The target was a GIY-YIG domain-containing protein from Paracoccaceae.

Target sequence: METYRGVEITDSYFTGHPSMIFSTLVRSISAICRFDRPVYLYYIGVASGYNHYSALARRIDQKKLEYQTTRMNLIYQSSSERNTRKLEADLVDHFQYIKADDRVWNSTGGGGGRRGSGPLFYLYLATSHAF

Starting binder sequence: SIQVGLAAVLDENRDRIQELAEQNPDFLQKAPSVVRALRNGDDSPEAREQVEELFGMLPEDLQEEVRRRSQ

The two are predicted to dock like this:
Amino acid sequence: METYRGVEITDSYFTGHPSMIFSTLVRSISAICRFDRPVYLYYIGVASGYNHYSALARRIDQKKLEYQTTRMNLIYQSSSERNTRKLEADLVDHFQYIKADDRVWNSTGGGGGRRGSGPLFYLYLATSHAF
Amino acid sequence: SIQVGLAAVLDENRDRIQELAEQNPDFLQKAPSVVRALRNGDDSPEAREQVEELFGMLPEDLQEEVRRRSQ
Repeated sequence: METYRGVEITDSYFTGHPSMIFSTLVRSISAICRFDRPVYLYYIGVASGYNHYSALARRIDQKKLEYQTTRMNLIYQSSSERNTRKLEADLVDHFQYIKADDRVWNSTGGGGGRRGSGPLFYLYLATSHAF
Repeated sequence: SIQVGLAAVLDENRDRIQELAEQNPDFLQKAPSVVRALRNGDDSPEAREQVEELFGMLPEDLQEEVRRRSQ
């Protein structure tokens, strides 16, 4: 597991159209939040940049302060902001309303974020682990 | 209305709804946008169609509860 800016990071992710990948992303997030090290808080978000290091750098710093994030999990990448934002909104609504998981700390309603400039858009899962 | 009844049933039967989402890929994929439409009061023809489609995926006893709550 690589460490970047003081948190563990992953560097593998899924790609594809939201209609084809959504169930896979739900399963991936569920697995990350379920096993081995108890996750007590998580946040689903979007960042943009030329690669995942540049895209996530500010997000890592912010989430460390806001949520004591210990791992930044890459979930999805696309060149389409629309697709990435749709997945963010649908995933947040899924975990907040369908799963009713009170560990997800996104604002109610999620999604609707303002513009990133690209060229790549990343969906990430910031997790806070109990020690 | 069906929107009101569906929102209530989805909220009050979370264990069964989670089980349905695990067993039915179409339900899993379509439910988040319907929940969002219900929460936002979206009454467009497109939202109504999505609501009716999701309603039709429910087990019959939950469909009856939706109808009862919609009166």

Every structure and outcome below was predicted by computation, and none was measured in an assay.

## Mutant 1: R36H

The R36H variant was predicted to bind less tightly than the starting design. The edit replaced a long, positively charged arginine in the binder's third helix with a shorter, mostly neutral histidine. Neither design could be placed reliably on the target, so no particular contact could account for the loss.

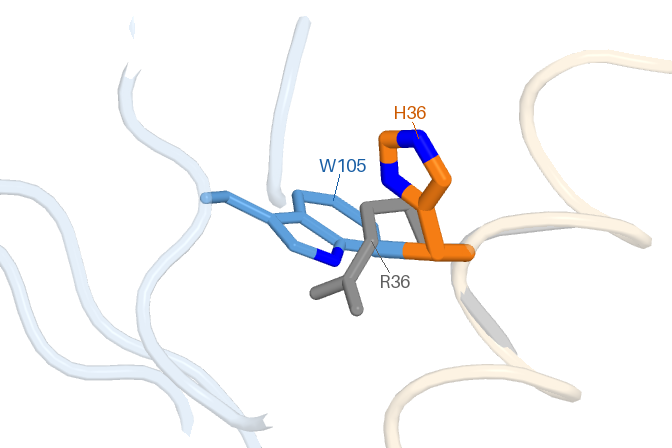
R36H near target Trp105, with the old binder laid onto the new pose; in close-ups the old side chain is gray, the new one orange and the target's residues blue. In every panel, a dashed line is a polar contact in that particular model; the text follows the consensus of the predictions, so the two can differ.

## Mutant 2: R36K

The R36K variant also lost predicted affinity relative to the start. Lysine kept the positive charge but lacked arginine's flat guanidinium group, which can donate several hydrogen bonds at once. Both substitutions thus hinted that arginine itself mattered here, although the binding mode remained uncertain.

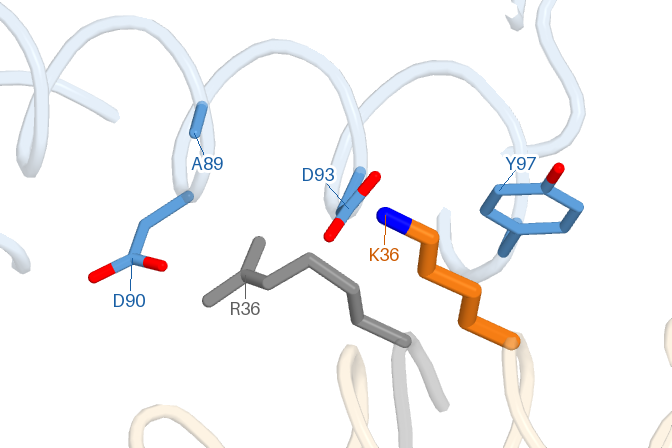
R36K with target Ala89, Asp90, Asp93 and Tyr97.

## Mutant 3: Q18H

Against the target, the Q18H variant was predicted to perform worse than the starting design. A flexible amide in the binder's second helix became an imidazole ring. With no trustworthy arrangement of the complex before or after, the cause was unclear.

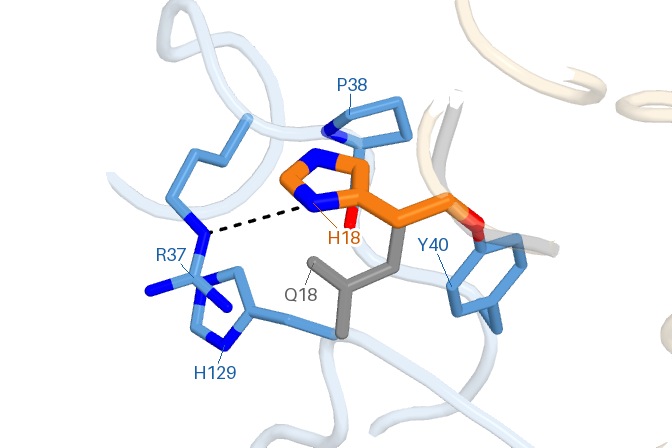
Q18H near target Arg37, Pro38, Tyr40 and His129, with the old binder laid onto the new pose.

## Mutant 4: R39K

Predicted affinity was compromised by R39K. This edit in the binder's third helix preserved charge while shortening the side chain and changing its hydrogen-bonding tip. The binder still had no well-defined position on the target from which to explain the result.

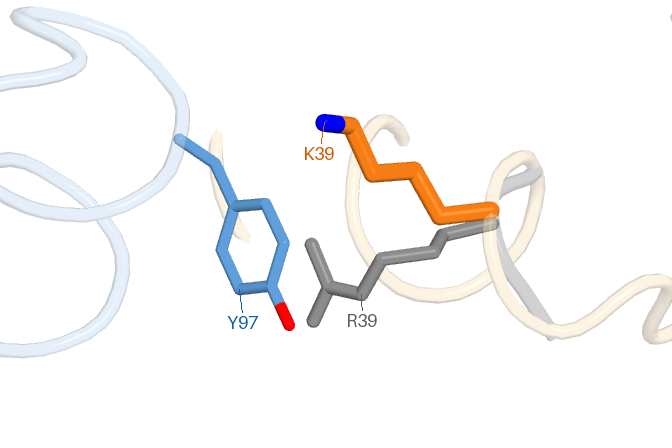
R39K with target Tyr97.

## Mutant 5: E64A

The predicted binding outlook for E64A was roughly neutral. Removing a negative charge from the binder's fifth helix left the binding mode unresolved, and the starting sequence remained the best design so far.

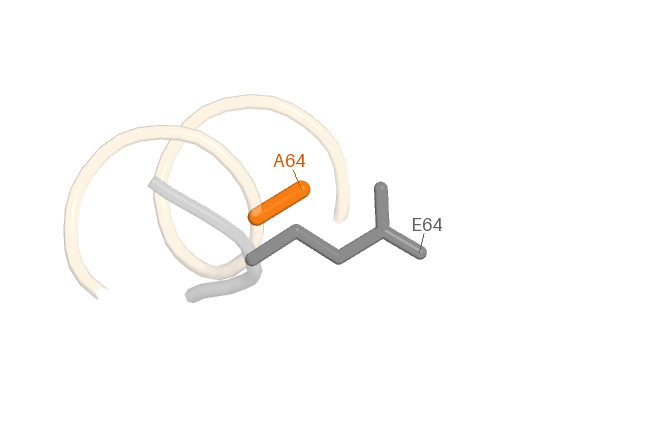
E64A, with no target residue close enough to be drawn.

## Mutant 6: Q29Y

With Q29Y, predicted recognition of the target improved greatly. The complex now had a well-defined structure, in which the new tyrosine on the binder's third helix lay against target Pro18, Ser19, Phe22 and Lys86. An aromatic ring offers proline and phenylalanine a broad, rigid surface that glutamine cannot, and this probably gave the binder an anchor.

Further along that helix, binder Arg36 and Arg39 both formed salt bridges with target Asp93, suggesting in hindsight why they had been sensitive to substitution. Q29Y was carried forward in the new best design so far.

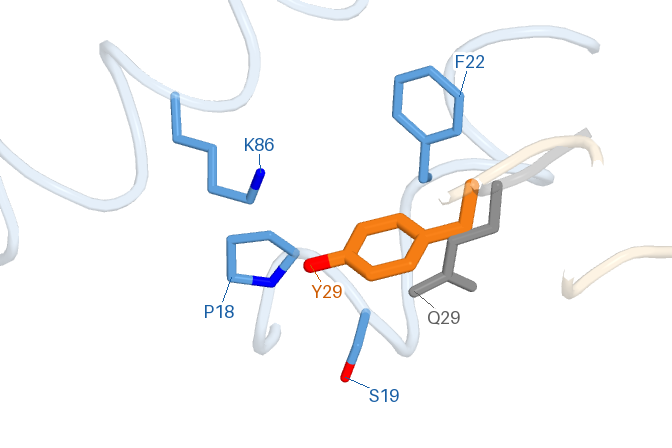
Q29Y with target Pro18, Ser19, Phe22 and Lys86.

## Mutant 7: Q18S

The Q18S variant was predicted to bind less tightly than the best design so far. Binder Gln18 had hydrogen-bonded to the backbone of target Ile98 and Lys99 and rested against Lys99, where the target passes from helix into loop. The shorter serine made a hydrogen bond only to Lys99. Elsewhere, binder Arg36 lost its close packing with target Asp93. In this setting, serine apparently could not replace what glutamine's reach had provided, and the edit was not kept.

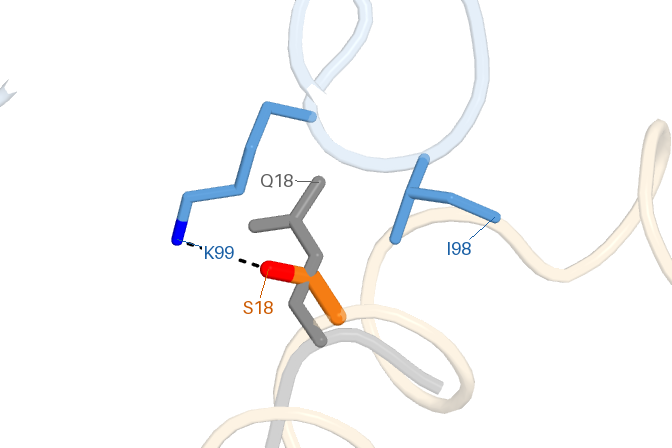
Q18S with target Ile98 and Lys99.

## Mutant 8: Q18D, L28F, Y29N and A31E

The variant combining Q18D, L28F, Y29N and A31E lost a great deal of predicted affinity. It no longer settled into a reliable complex, so only the former contacts offered clues.

Y29N removed the ring that had covered target Pro18 and Phe22, and L28F enlarged a side chain already fitted against target Phe22 and Ser23. A31E put a charge where alanine had grazed the hydrophobic target Ile98, while Q18D replaced a backbone-binding amide with an acid that could not donate hydrogen bonds. Any of these could have contributed.

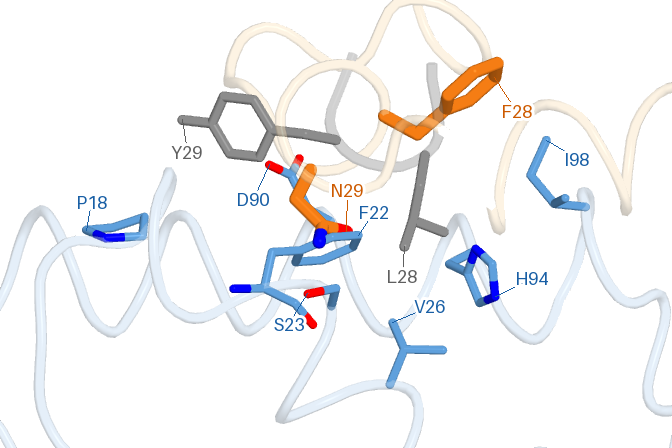
Y29N and L28F near target Pro18, Phe22, Ser23 and Val26, with the variant laid onto the earlier design's pose.

## Mutant 9: R14W, Q18L, P32Y and R39L

The variant with R14W, Q18L, P32Y and R39L was predicted to perform far worse than the best design so far. Its position on the target became uncertain.

Binder Arg14 had hydrogen-bonded to the backbone of target Tyr97 and touched Ala100. Binder Arg39 had paired with target Asp93 and leaned on Tyr97 and Thr108. Leucine could supply neither that salt bridge nor the side-chain hydrogen bonds of binder Gln18. Binder Pro32 had nestled among target Phe22, Asp90 and His94, where tyrosine may have been too bulky. The four effects could not be separated.

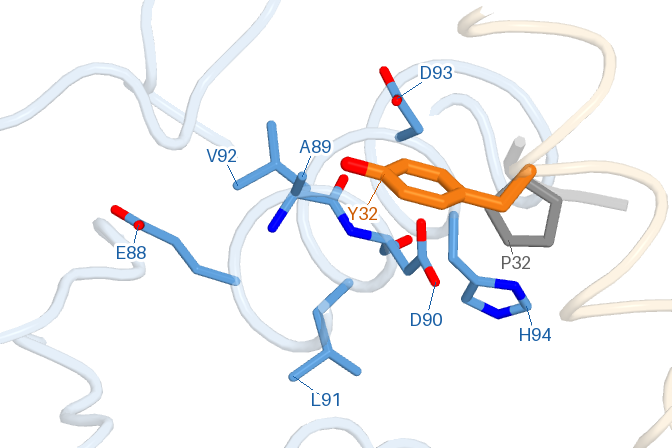
P32Y near target Ala89, Asp90, Asp93 and His94, with the variant laid onto the earlier design's pose.

## Mutant 10: E22Q, P32K and R36Q

Predicted affinity was severely compromised by E22Q, P32K and R36Q together. No dependable binding mode remained.

Binder Glu22 had formed a salt bridge with target Lys99. Binder Arg36 had bridged to target Asp90 and Asp93 and hydrogen-bonded to the backbone of Ala89. Glutamine neutralized both positions, while a long lysine took over the snug site of binder Pro32. Lost charge pairing and crowding were both plausible causes, and the added lysine evidently did not compensate, despite the nearby acids.

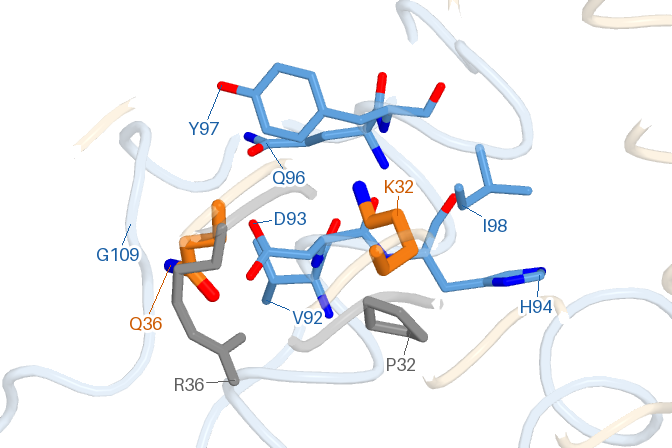
P32K and R36Q near target Asp93, His94, Tyr97 and Ile98, with the variant laid onto the earlier design's pose.

## Mutant 11: R14A, E22D and L28M

The predicted outlook for R14A, E22D and L28M together was about neutral. Binder Ala14 gave up arginine's contacts with target Tyr97 and Ala100. Binder Asp22, though shorter than glutamate, maintained the salt bridge to target Lys99. The flexible binder Met28 still touched target Phe22 and Ser23 and also reached Val26.

Either each change mattered little or gains offset losses, but Arg14 was dispensable in this combination. The Q29Y variant remained the best design so far.

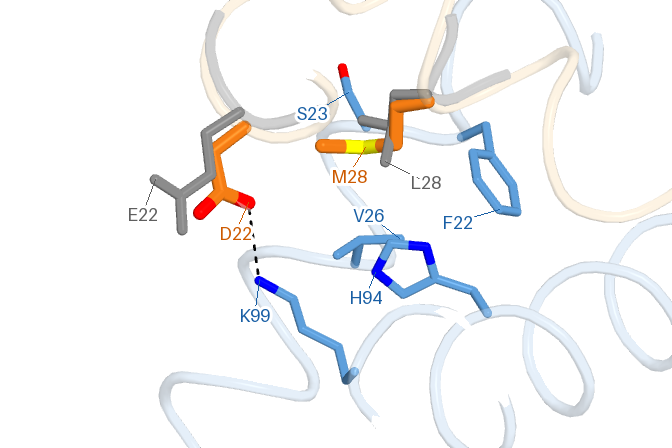
L28M and E22D with target Phe22, Ser23, Val26, His94 and Lys99.

## Mutant 12: I2L

With I2L, predicted recognition of the target continued essentially unaltered. Neither isoleucine nor leucine at the start of the binder's first helix made lasting contact with the target, consistent with the lack of effect. The edit was not retained.

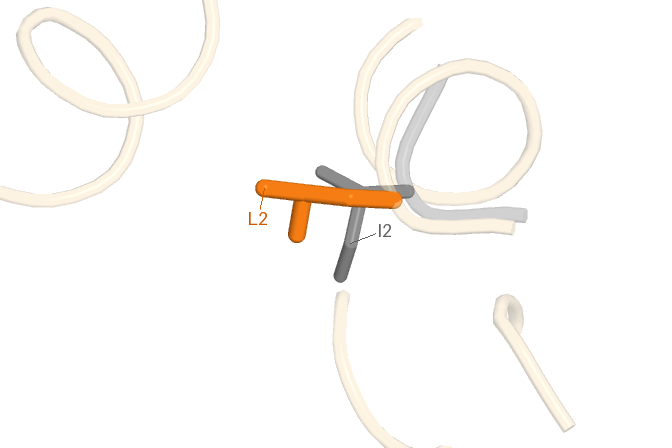
I2L, with no target residue close enough to be drawn.

## Mutant 13: R14Y, R36D and R39P

The variant carrying R14Y, R36D and R39P was predicted to bind far less tightly than the best design so far. The complex again became poorly defined.

R36D put a negative charge where arginine had faced target Asp90 and Asp93, inviting repulsion. R39P removed the other salt bridge to Asp93 and placed a helix-breaking residue in the binder's third helix. Since binder Arg14 had been expendable in mutant 11, these edits seemed likelier causes than R14Y, although a bulky tyrosine could have brought its own problems.

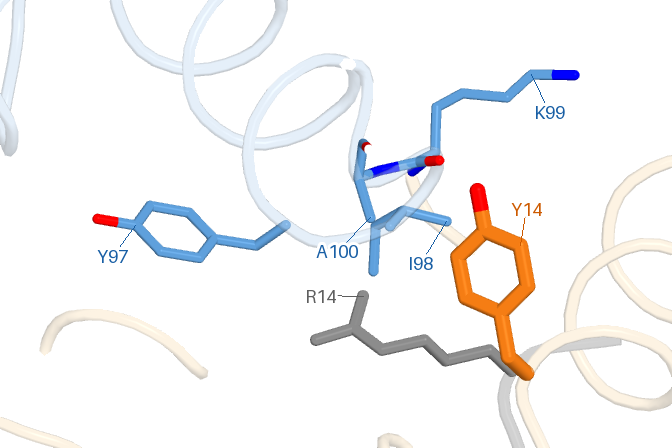
R14Y near target Tyr97, Ile98, Lys99 and Ala100, with the variant laid onto the earlier design's pose.

## Mutant 14: Q18S, E22D and V35S

The variant with Q18S, E22D and V35S gained predicted affinity. Binder Ser18 now hydrogen-bonded to target Lys99 through both backbone and side chain, and binder Asp22 kept the salt bridge to the same lysine. Binder Val35 had rested on target Tyr97, whereas serine only brushed Tyr97 and Ile98.

Packing shifted along the third helix. Binder Ala31 settled against target Ile98, binder Pro32 against target Asp93, and binder Arg36 against target Ala89, while binder Tyr29 lost touch with target Lys86. Three smaller side chains may have let the helices sit closer to the target.

Q18S had been unfavorable alone, and E22D had appeared in a neutral mutant, so the gain could be credited only to the combination. All three edits entered the best design so far.

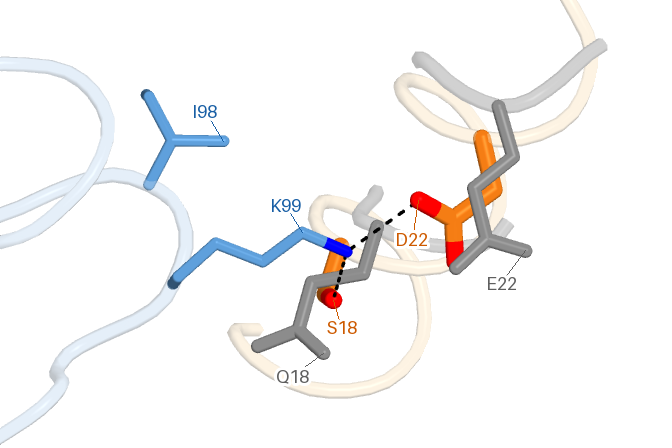
Q18S and E22D with target Ile98 and Lys99.

## Mutant 15: D22T, Y29F, P32S and S35M

The variant with D22T, Y29F, P32S and S35M was predicted to perform far worse than the best design so far. It could not be docked with any certainty.

D22T removed the charge that paired with target Lys99. Y29F kept the ring that had faced target Pro18, Ser19 and Phe22 but dropped its hydroxyl. P32S gave up the proline ring seated among target Phe22, Asp90, Asp93 and His94, and S35M added bulk beside target Tyr97 and Ile98. With so much changed, the result did not show whether the tyrosine hydroxyl mattered.

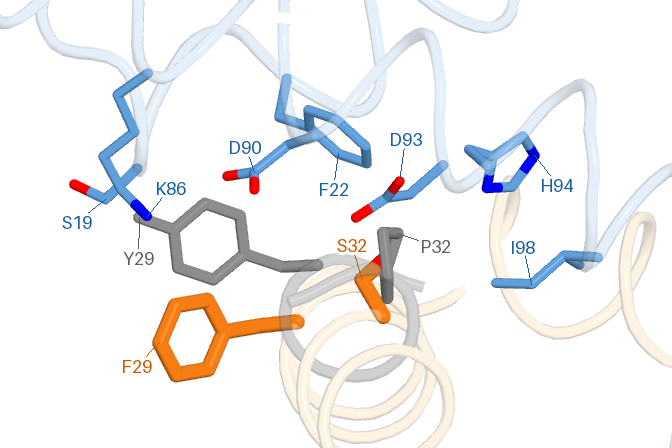
P32S and Y29F with target Ser19, Phe22, Asp90, Asp93 and His94.

## Mutant 16: L10F, D15E, E49A and L54V

Predicted affinity improved with L10F, D15E, E49A and L54V. Leu10 in the binder's first helix had made no persistent contact, but the larger phenylalanine reached target Ile98. Binder Ile17 also came to rest against Ile98, enclosing it further in nonpolar side chains.

Binder position 15, in the second helix, and positions 49 and 54, in the fourth, did not engage the target before or after. Better burial of Ile98 was the most direct explanation, but L10F was never tested alone, and the other edits could have adjusted the fold. All four were kept.

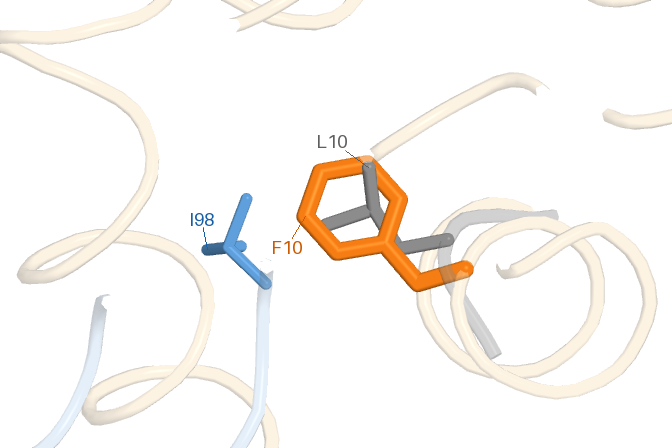
L10F with target Ile98.

## What the predictions favor

Mutant 16 was the best design overall, with a confidently modelled interface and far better predicted binding than the start. It carried L10F, D15E, Q18S, E22D, Q29Y, V35S, E49A and L54V.

Final binder sequence: SIQVGLAAVFDENRERISELADQNPDFLYKAPSVSRALRNGDDSPEARAQVEEVFGMLPEDLQEEVRRRSQ

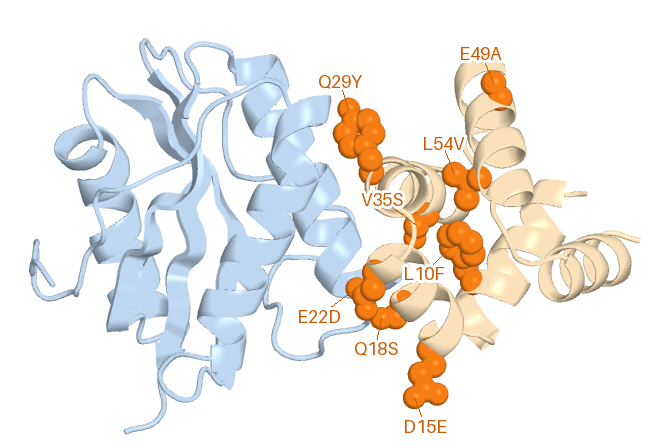
The whole final complex, with the target pale blue, the binder pale orange and the side chains that differ from the start shown as orange spheres.

The predictions favored a third helix that matched both a nonpolar patch and an acidic patch on the target. Tyrosine at binder position 29, against target Pro18, Ser19 and Phe22, was the only single edit that improved predicted binding. Beside it, leucine at binder position 28 covered target Phe22, Ser23 and Val26, with methionine apparently tolerated, and the compact binder Pro32 fitted among target Phe22, Asp90, Asp93 and His94. Arginine was preferred even to lysine at binder positions 36 and 39, the first pairing with target Asp90 and Asp93 and the second with Asp93.

Target Ile98 favored nonpolar neighbors, supplied by binder Phe10, Ile17 and Ala31. Target Lys99 favored an acid at binder position 22 and a hydrogen-bonding residue at position 18, where serine was beneficial only as part of the set with Asp22 and Ser35.

The changes to avoid were neutralizing or reversing the paired charges, replacing binder Tyr29 or Pro32, and crowding binder positions 31 and 35. Most of these warnings came from mutants with several edits, so the predictions argued against those combinations more firmly than against any one substitution.